# A nanobody against the Acidocella PqqA binding protein

The target, the PqqA binding protein from Acidocella (possibly one domain of it): MRVTGETVPRLRRGVRRQFDKARDTAVLMAPERVVVLDEIADAIVTACDGQRNIADIVALLAARYQAPVEEIDGDVREFLEGLAESALVTL

The starting nanobody: QVQLVESGGGLVQSGDSLRLSCTASGRSFTLSVLGWYRQAPGKRRELVADIKPGGSTNYADSVKGRFTISRDNTKDTVYLQMNSLKPEDTAVYYCNALYALRGEEYWGKGTQVTVSS

A model of the two together, with the target as the first chain:
């Protein structure tokens, strides 16, 4: 499946985001592992609400961090593709 | 080519202030964690301070209250204001940028800070 700006990402069944007080950081909880999220990764995952497409997520990050859309679009797509390859997100 | 270039180092007296600057080029560092590390002769490189994309800061205990990190994303520049310098602060100071989305980390070549008694 080709990933486009119109693609709507969502967390896979059994995967959830939560804040881990012991680590003082956000994590993705999956059935057999925990994945630590840095600030930008957490912002992307939090924006994956099953309604926003990738273009919407990129625009949200660009506005929040005052970053140029054209400079971050590819990186956000590649990050989400990596999560999908790790069975954490469906695209 | 991505480059980080430090400036502002030098020789100063105990109690003096210095401001280090590090300018990044070759890509936007707006979504990167930017930081300063230092290495004294015979010691391991250690984190001095970092600043996250959202502006949250972290400091080594040895510099809290004396050093302030800040960033200007419009100039792709990170600063380290160093006040109340001590001889123990003598080191080469390195700029660091971590762009976690791509797993990319960059280092400057370093700038010498020497604090005499």
């Amino acid at each position: 499946m080709r990933v486009t700006g119109e693609t709507v990402p969502r967390l896979r069944r059994g995967v959830r985001r939560q804040f881990d007080k012991a680590r003082d950081t956000a994590v993705l909880m999956a059935p057999e592992r925990v994945v630590v999220l840095d600030e930008i990764a957490d912002a992307i995952v939090t924006a994956c609400d099953g309604q926003r497409n990738i273009a919407d997520i990129v625009a949200l990050l660009a506005a929040r961090y005052q970053a140029p859309v054209e400079e971050i679009d590819g990186d956000v797509r590649e990050f989400l593709e990596g999560l999908a390859e790790s069975a954490l997100v469906t695209l | 080519q991505v480059q980080l270039v430090e400036s502002g180092g030098g020789l100063v007296q105990s109690g003096d202030s210095l401001r280090l600057s590090c300018t990044a080029s070759g890509r936007s560092f707006t979504l990167s964690v930017l930081g300063w590390y230092r290495q004294a002769p015979g010691k391991r490189r250690e984190l001095v301070a970092d600043i996250k994309p959202g502006g949250s800061t972290n400091y080594a205990d040895s510099v809290k209250g004396r050093f302030t990190i800040s960033r200007d994303n419009t100039k792709d520049t990170v600063y380290l204001q160093m006040n109340s310098l001590k001889p123990e602060d003598t080191a080469v100071y390195y700029c660091n940028a971590l762009y976690a989305l791509r797993g990319e980390e960059y280092w400057g070549k370093g700038t010498q800070v020497t604090v005499s008694s």

The site is mostly helical. Target residues Ile40, Ile44, Tyr65, Ile72 and Phe79 offer hydrophobic surface, bordered by the acidic Asp38, Glu39, Glu71, Asp75 and Glu78. The nanobody meets it with CDR1 (Thr30, Leu31), CDR2 (Pro53, Gly54) and CDR3 (Tyr99, Leu101, Arg102). Numbering is sequential along each chain, with no antibody scheme.

All structures and binding outcomes here are computed, and none is measured. Each step mutates the reference, meaning the best binder so far, and is compared with it.

## Three loops around target Ile40

Step 1 puts glutamate in place of Leu31, arginine in place of Lys52 and leucine in place of Ala100. What these mutations do, basically, is cut predicted binding sharply, leaving no reliable docked position. Leu31 rests against target Ile40, Tyr65 and Ile72, while the other two only graze the target. A charge on that hydrophobic patch is a plausible cause, though it is not isolated.

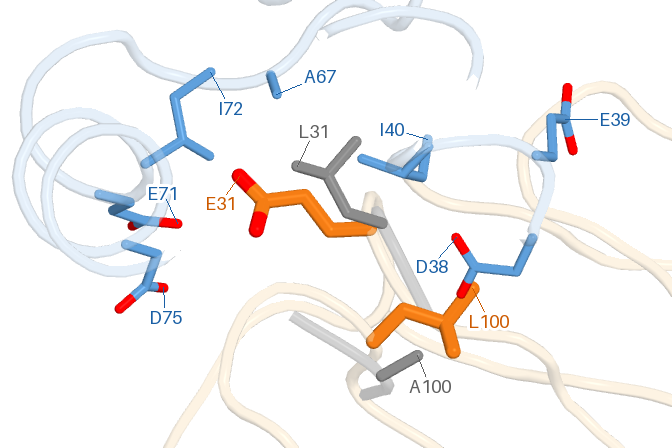
Glutamate at 31 and leucine at 100, overlaid on the reference pose near target Asp38, Ile40 and Ile72, with old side chains gray, new ones orange and target residues blue. These views use one predicted model apiece and draw its polar contacts as dashes; the text counts only contacts that most of the models share.

Step 2 has alanine in place of Gly54 and valine in place of both Tyr99 and Leu101. The combination is expected to weaken binding greatly, and its placement is uncertain. In the reference, the Gly54 backbone hydrogen-bonds to target Glu39, Tyr99 hydrogen-bonds to target Asp75, and Leu101 contacts target Ile40, Ile44 and Phe79. Valine lacks tyrosine's hydroxyl and leucine's reach, so several contacts may suffer together.

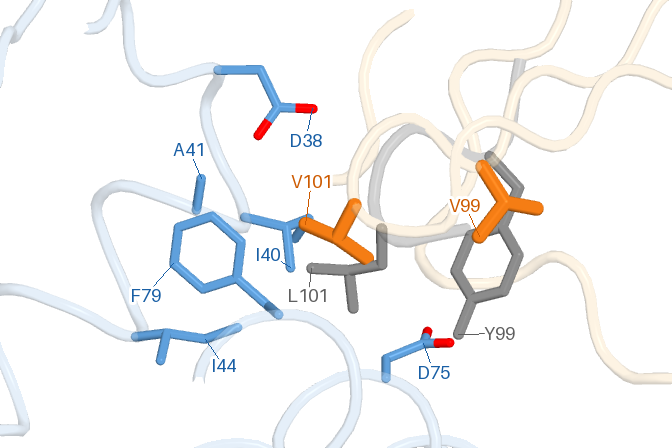
Valines at 99 and 101 with target Ile40, Ile44, Asp75 and Phe79.

Step 3 brings glutamine in place of Leu31, arginine in place of Lys52 and phenylalanine in place of Leu101. Predicted affinity following these mutations turns out far lower, with no trustworthy complex. Both leucines lie against target Ile40. One becomes polar and the other a rigid ring, and either could spoil that fit.

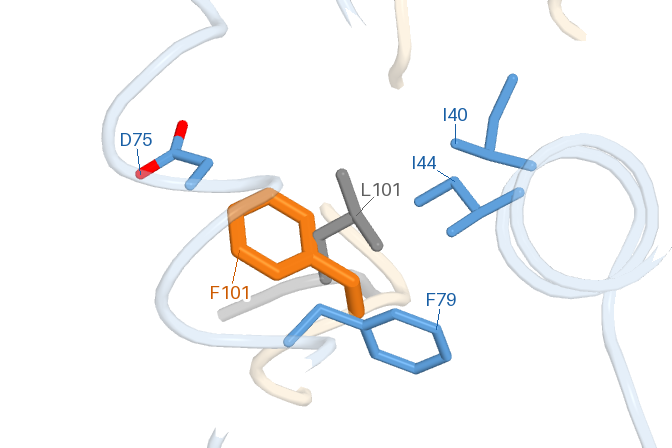
Phenylalanine at 101, overlaid on the reference pose beside target Ile40, Ile44, Asp75 and Phe79.

Step 4 uses arginine in place of Pro53 and methionine in place of Leu101. This variant loses much of its predicted affinity and finds no clear docking. Pro53 normally nestles against target Glu39, Ile40 and Tyr65, so hydrophobic contacts in two loops are altered at once, and this step cannot separate them.

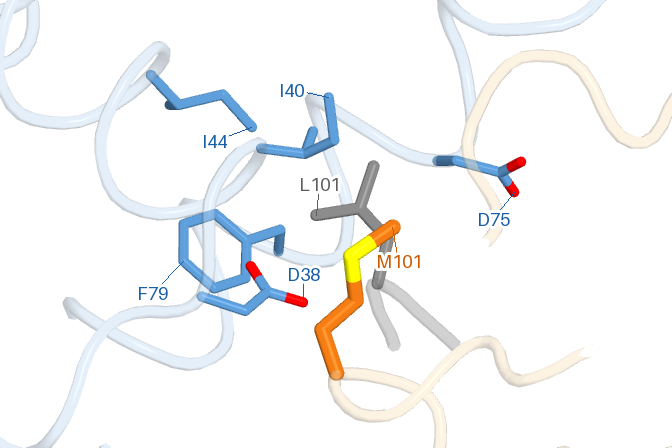
Methionine at 101, overlaid on the reference pose near target Asp38, Ile40, Ile44 and Phe79.

Step 5 places leucine in place of Gly54 and serine in place of Arg102. In this variant, modelled recognition of the target is much poorer, and the binding geometry is unresolved. Serine cannot make Arg102's salt bridges to target Asp75 and Glu78. Leucine may also crowd the backbone contact with target Glu39.

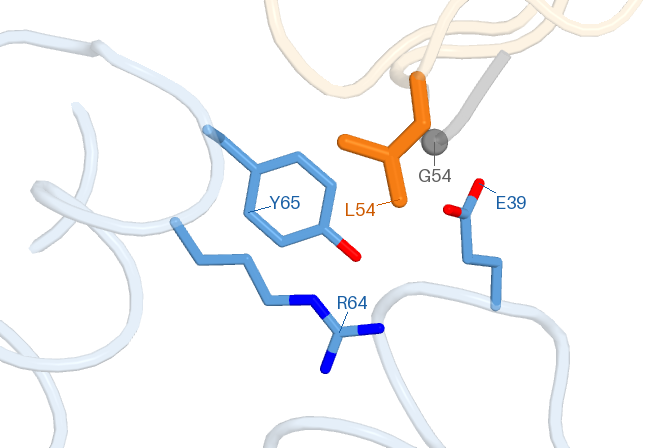
Leucine at 54 with target Glu39, Arg64 and Tyr65.

## The CDR2 turn and binder position 101

Step 6 tests arginine in place of Pro53 alone. What it does, basically, is reduce predicted binding severely, with no credible pose remaining. This mutation is therefore enough to account for step 4. Target Glu39 might seem to invite a positive charge, but proline's compact ring probably matters more, fitting against target Ile40 and Tyr65 while stiffening the turn.

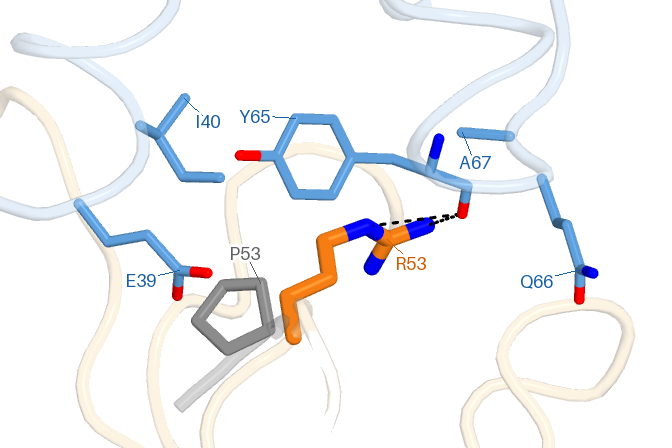
Arginine at 53 with target Glu39, Ile40 and Tyr65.

Step 7 tests methionine in place of Leu101 alone. It is expected to weaken binding, although the complex still docks. Methionine keeps leucine's contacts with target Ile40, Ile44 and Phe79, reaches target Ala41 and Asp75, and makes a backbone hydrogen bond to target Asp38. Meanwhile, binder Arg102 stops packing against target Asp75. That loss, or methionine's flexibility, may outweigh the additions; a wider set of contacts need not mean a better fit.

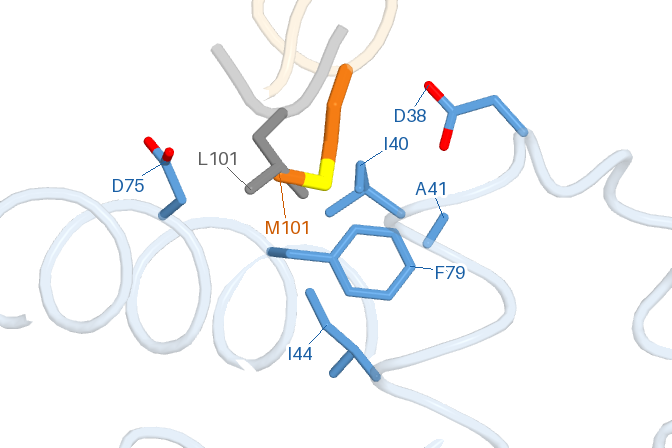
Methionine at 101 among target Asp38, Ile40, Ala41, Ile44, Asp75 and Phe79.

Step 8 combines serine in place of Pro53, threonine in place of Gly54 and phenylalanine in place of Tyr99. Computed affinity following these mutations turns out much lower, without a dependable placement. The turn facing target Glu39 loses both proline and glycine, residues with unusual backbone preferences, and position 99 loses the hydroxyl suited to target Asp75. Either could be responsible.

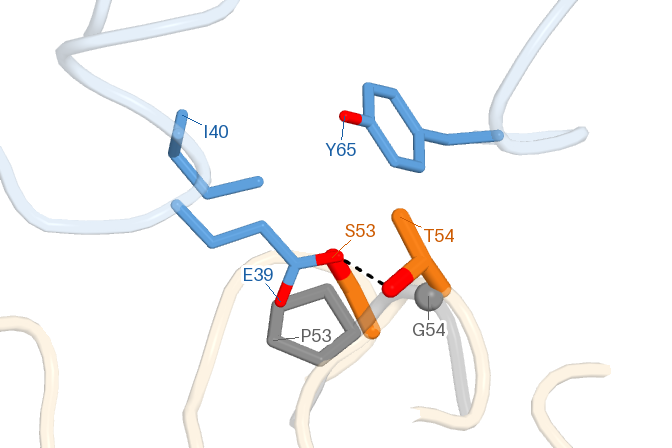
Serine at 53 and threonine at 54 beside target Glu39, Ile40 and Tyr65.

## The edge at target Asp38 and Glu39

Step 9 introduces tyrosine in place of Ala100. This variant gains predicted affinity and becomes the reference. Alanine only brushes target Asp38, whereas tyrosine lies against both Asp38 and Ile40, probably covering surface that was unused. Nearby contacts shift too: binder Leu101 trades target Ile44 for Asp75, and binder Thr30 leaves target Tyr65.

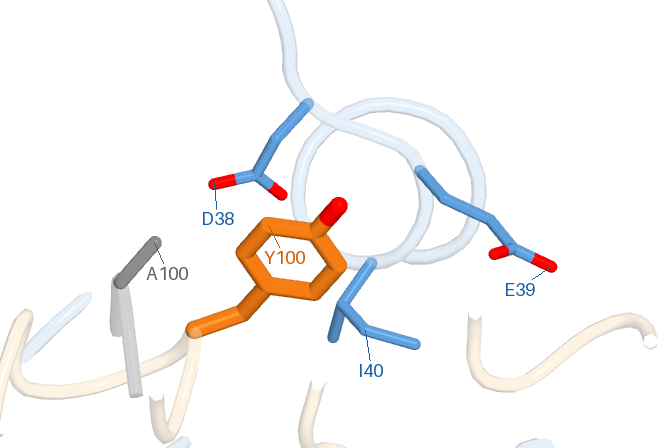
Tyrosine at 100 with target Asp38, Glu39 and Ile40.

Step 10 has serine in place of Gly54, alanine in place of Tyr100 and proline in place of Leu101. In this variant, predicted recognition is far poorer, and no convincing complex forms. The starting design docks with alanine at 100, so suspicion falls on the other mutations. Proline could bend CDR3 and forfeit leucine's contacts with target Ile40, Asp75 and Phe79, while serine could disturb the CDR2 turn.

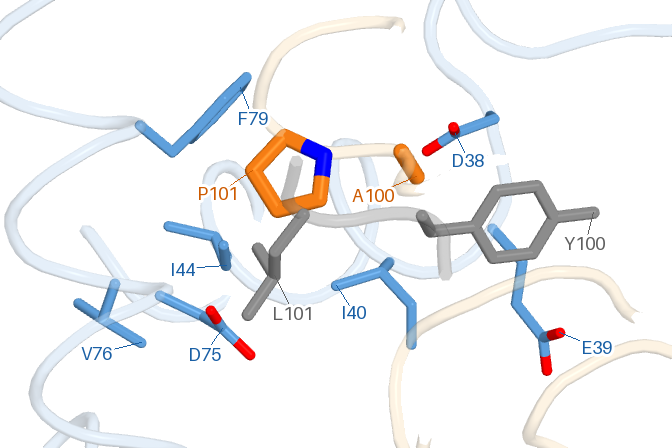
Alanine at 100 and proline at 101 near target Asp38, Ile40, Asp75 and Phe79.

Step 11 makes one mutation, phenylalanine in place of Lys52. What it does, basically, is lower modelled binding drastically and leave the docking in doubt. Lysine only skims target Glu39, so its contacts do not explain a loss this large. It may support the shape of CDR2, or supply useful charge near an acidic surface.

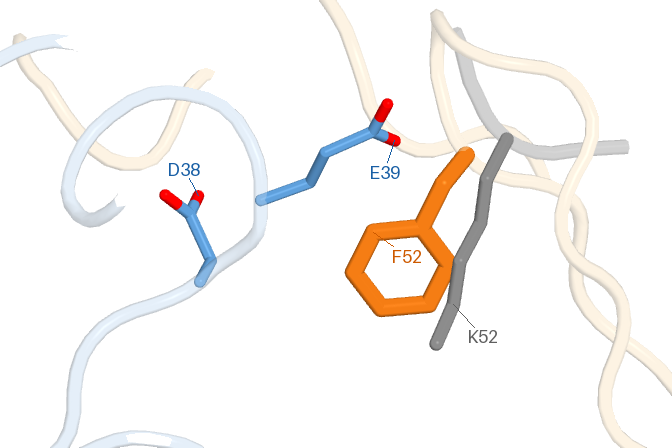
Phenylalanine at 52 beside target Asp38 and Glu39.

Step 12 pairs glycine in place of Pro53 with isoleucine in place of Leu101. The pair is expected to weaken binding greatly, with no settled orientation. Glycine removes the ring that meets target Glu39, Ile40 and Tyr65. Isoleucine stays hydrophobic but branches closer to the backbone, which may suit the space by target Phe79 less well. Neither effect is isolated.

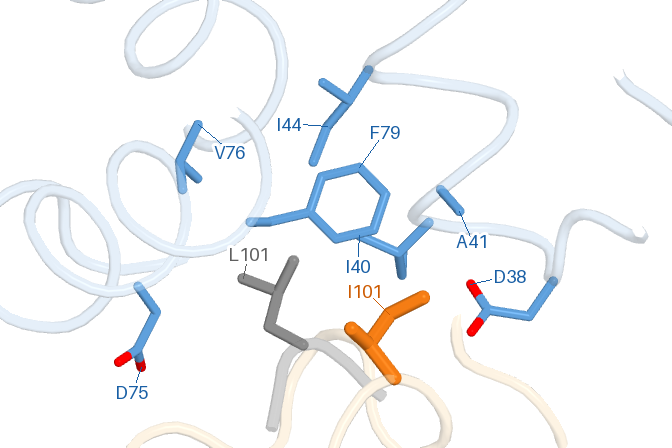
Isoleucine at 101, overlaid on the reference pose among target Ile40, Ile44, Asp75 and Phe79.

## CDR1, CDR3 and the target's Asp75 helix

Step 13 puts asparagine in place of Ser28, aspartate in place of Lys52 and asparagine in place of Tyr99. Predicted affinity following these mutations turns out far lower, and the binder cannot be placed reliably. Ser28 contacts target Pro68 and hydrogen-bonds through its backbone to target Glu71. Beyond any disturbance there, aspartate could repel target Glu39, and asparagine at 99 may fall short of target Asp75.

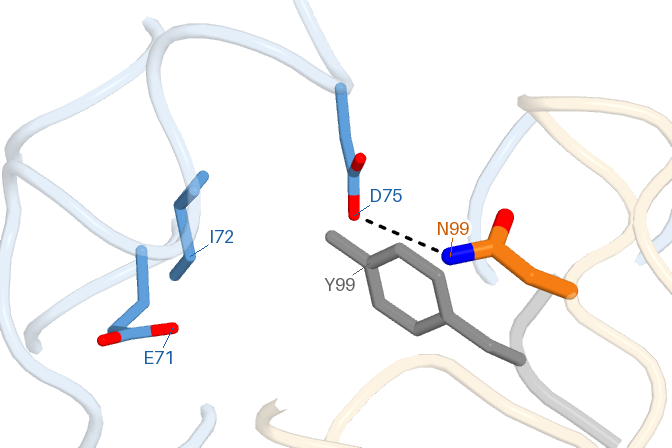
Asparagine at 99 with target Glu71, Ile72 and Asp75.

Step 14 uses arginine in place of Ser28 and tyrosine in place of Leu31. This variant loses a great deal of computed affinity and has no well-defined pose. Leu31 here fits among target Ile40, Tyr65, Ala67 and Ile72, and Ser28 sits close to target Pro68. Both replacements are larger, so crowding is a reasonable guess.

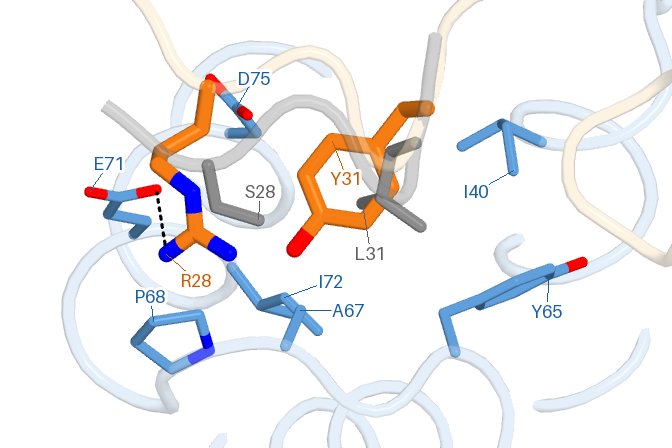
Arginine at 28 and tyrosine at 31 near target Ile40, Tyr65, Pro68, Glu71 and Ile72.

Step 15 brings leucine in place of Thr30, phenylalanine in place of Tyr99 and alanine in place of Tyr100. In this variant, modelled recognition is much poorer, with the docking again uncertain. It gives up Tyr99's hydroxyl by target Asp75 and Tyr100's cover over target Asp38 and Ile40. It also adds bulk where Thr30 meets target Ala67. These costs may add together.

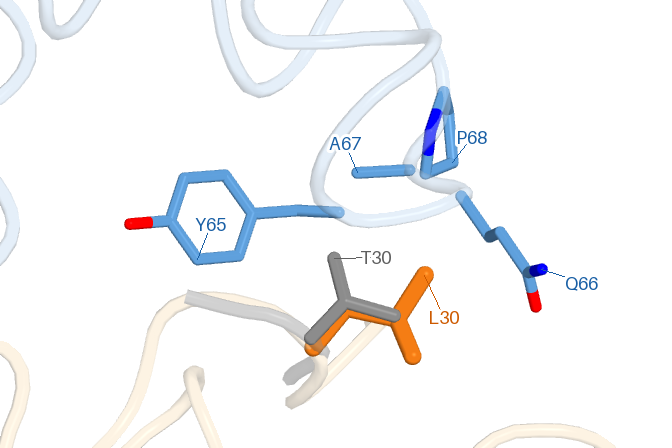
Leucine at 30 beside target Tyr65, Gln66, Ala67 and Pro68.

Step 16 combines glycine in place of Thr30, glutamine in place of Tyr100 and lysine in place of Arg102. What these mutations do, basically, is boost predicted binding, and all are carried into the new reference. Glutamine keeps the contacts with target Asp38 and Ile40 and adds a hydrogen bond to the Ile40 backbone. Lysine preserves the salt bridges to target Asp75 and Glu78, suggesting that either long positive side chain serves. Glycine gives up target Ala67 and just grazes Tyr65.

Elsewhere in the binder, framework Asn73 comes against target Gln66, while Arg27 loses a salt bridge to target Asp75. The gain cannot be assigned to any one mutation.

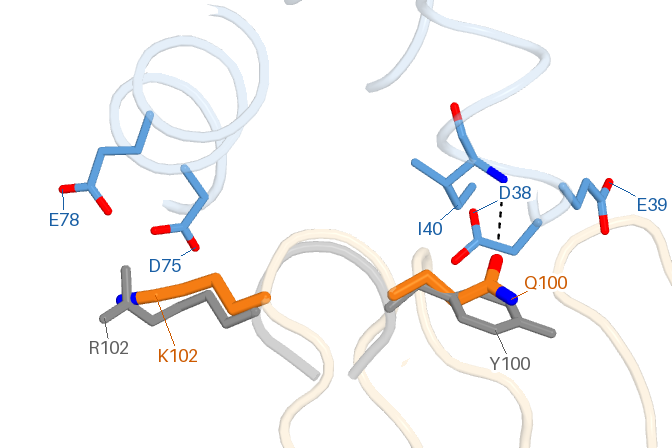
Glutamine at 100 and lysine at 102 with target Asp38, Ile40, Asp75 and Glu78.

Step 17 has isoleucine in place of Phe29 and methionine in place of Ser32. The pair is expected to improve binding and joins the reference. Neither position makes lasting contact with the target before or after, so the effect is probably indirect, perhaps through the shape of CDR1. Binder Arg27 regains its salt bridge to target Asp75 and hydrogen-bonds to the backbone of target Glu71. Binder Leu101 recovers target Ile44 and releases Val76. Binder Gln100 loses both its packing and its hydrogen bond with target Ile40, so that bond appears dispensable.

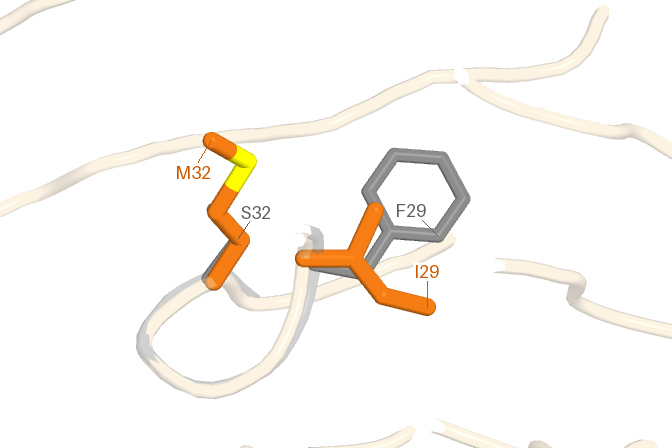
Isoleucine at 29 and methionine at 32, with no target residue near enough to be drawn.

## What this target wants from a binder

The best design overall is the product of step 17: QVQLVESGGGLVQSGDSLRLSCTASGRSIGLMVLGWYRQAPGKRRELVADIKPGGSTNYADSVKGRFTISRDNTKDTVYLQMNSLKPEDTAVYYCNALYQLKGEEYWGKGTQVTVSS

It differs from the start by Ile29, Gly30, Met32, Gln100 and Lys102. Its predicted binding is far better, and its interface is modelled with confidence.

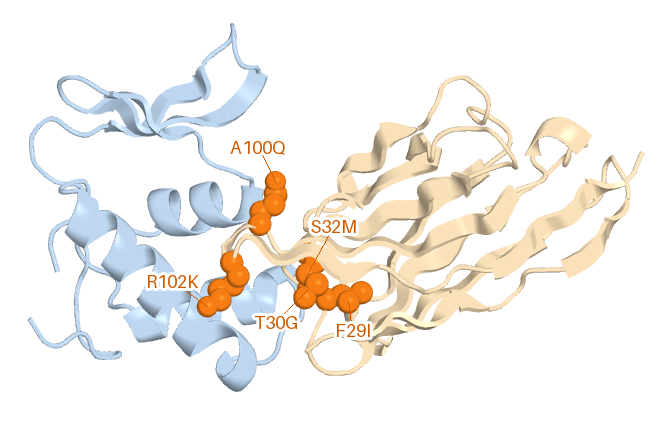
The whole final complex, with the target pale blue, the binder pale orange and side chains that differ from the start as orange spheres.

The predictions favor a hydrophobic center of binder Leu31, Pro53 and Leu101 around target Ile40, extending to target Tyr65 and Ile72 on one side and Ile44 and Phe79 on the other. Around it, they favor partners for the target's acids: binder Arg27 and Tyr99 for Asp75, lysine or arginine at 102 for Asp75 and Glu78, and the backbones of binder Ser28 and Gly54 for Glu71 and Glu39. Binder Asn73 adds a hydrogen bond to the backbone of target Tyr65.

Position 100 has room for a side chain that reaches target Asp38. Tyrosine helps on its own in the models, and glutamine is part of a further predicted gain. Glycine at 30, isoleucine at 29 and methionine at 32 are supported only in combination.

The clearest things to avoid are arginine at 53, phenylalanine at 52 and, less severely, methionine at 101, each unfavorable by itself. Every variant altering Ser28, Leu31, Gly54 or Tyr99 also fares badly in the predictions, but always alongside other mutations, so keeping those residues is a prudent default whose individual value remains untested.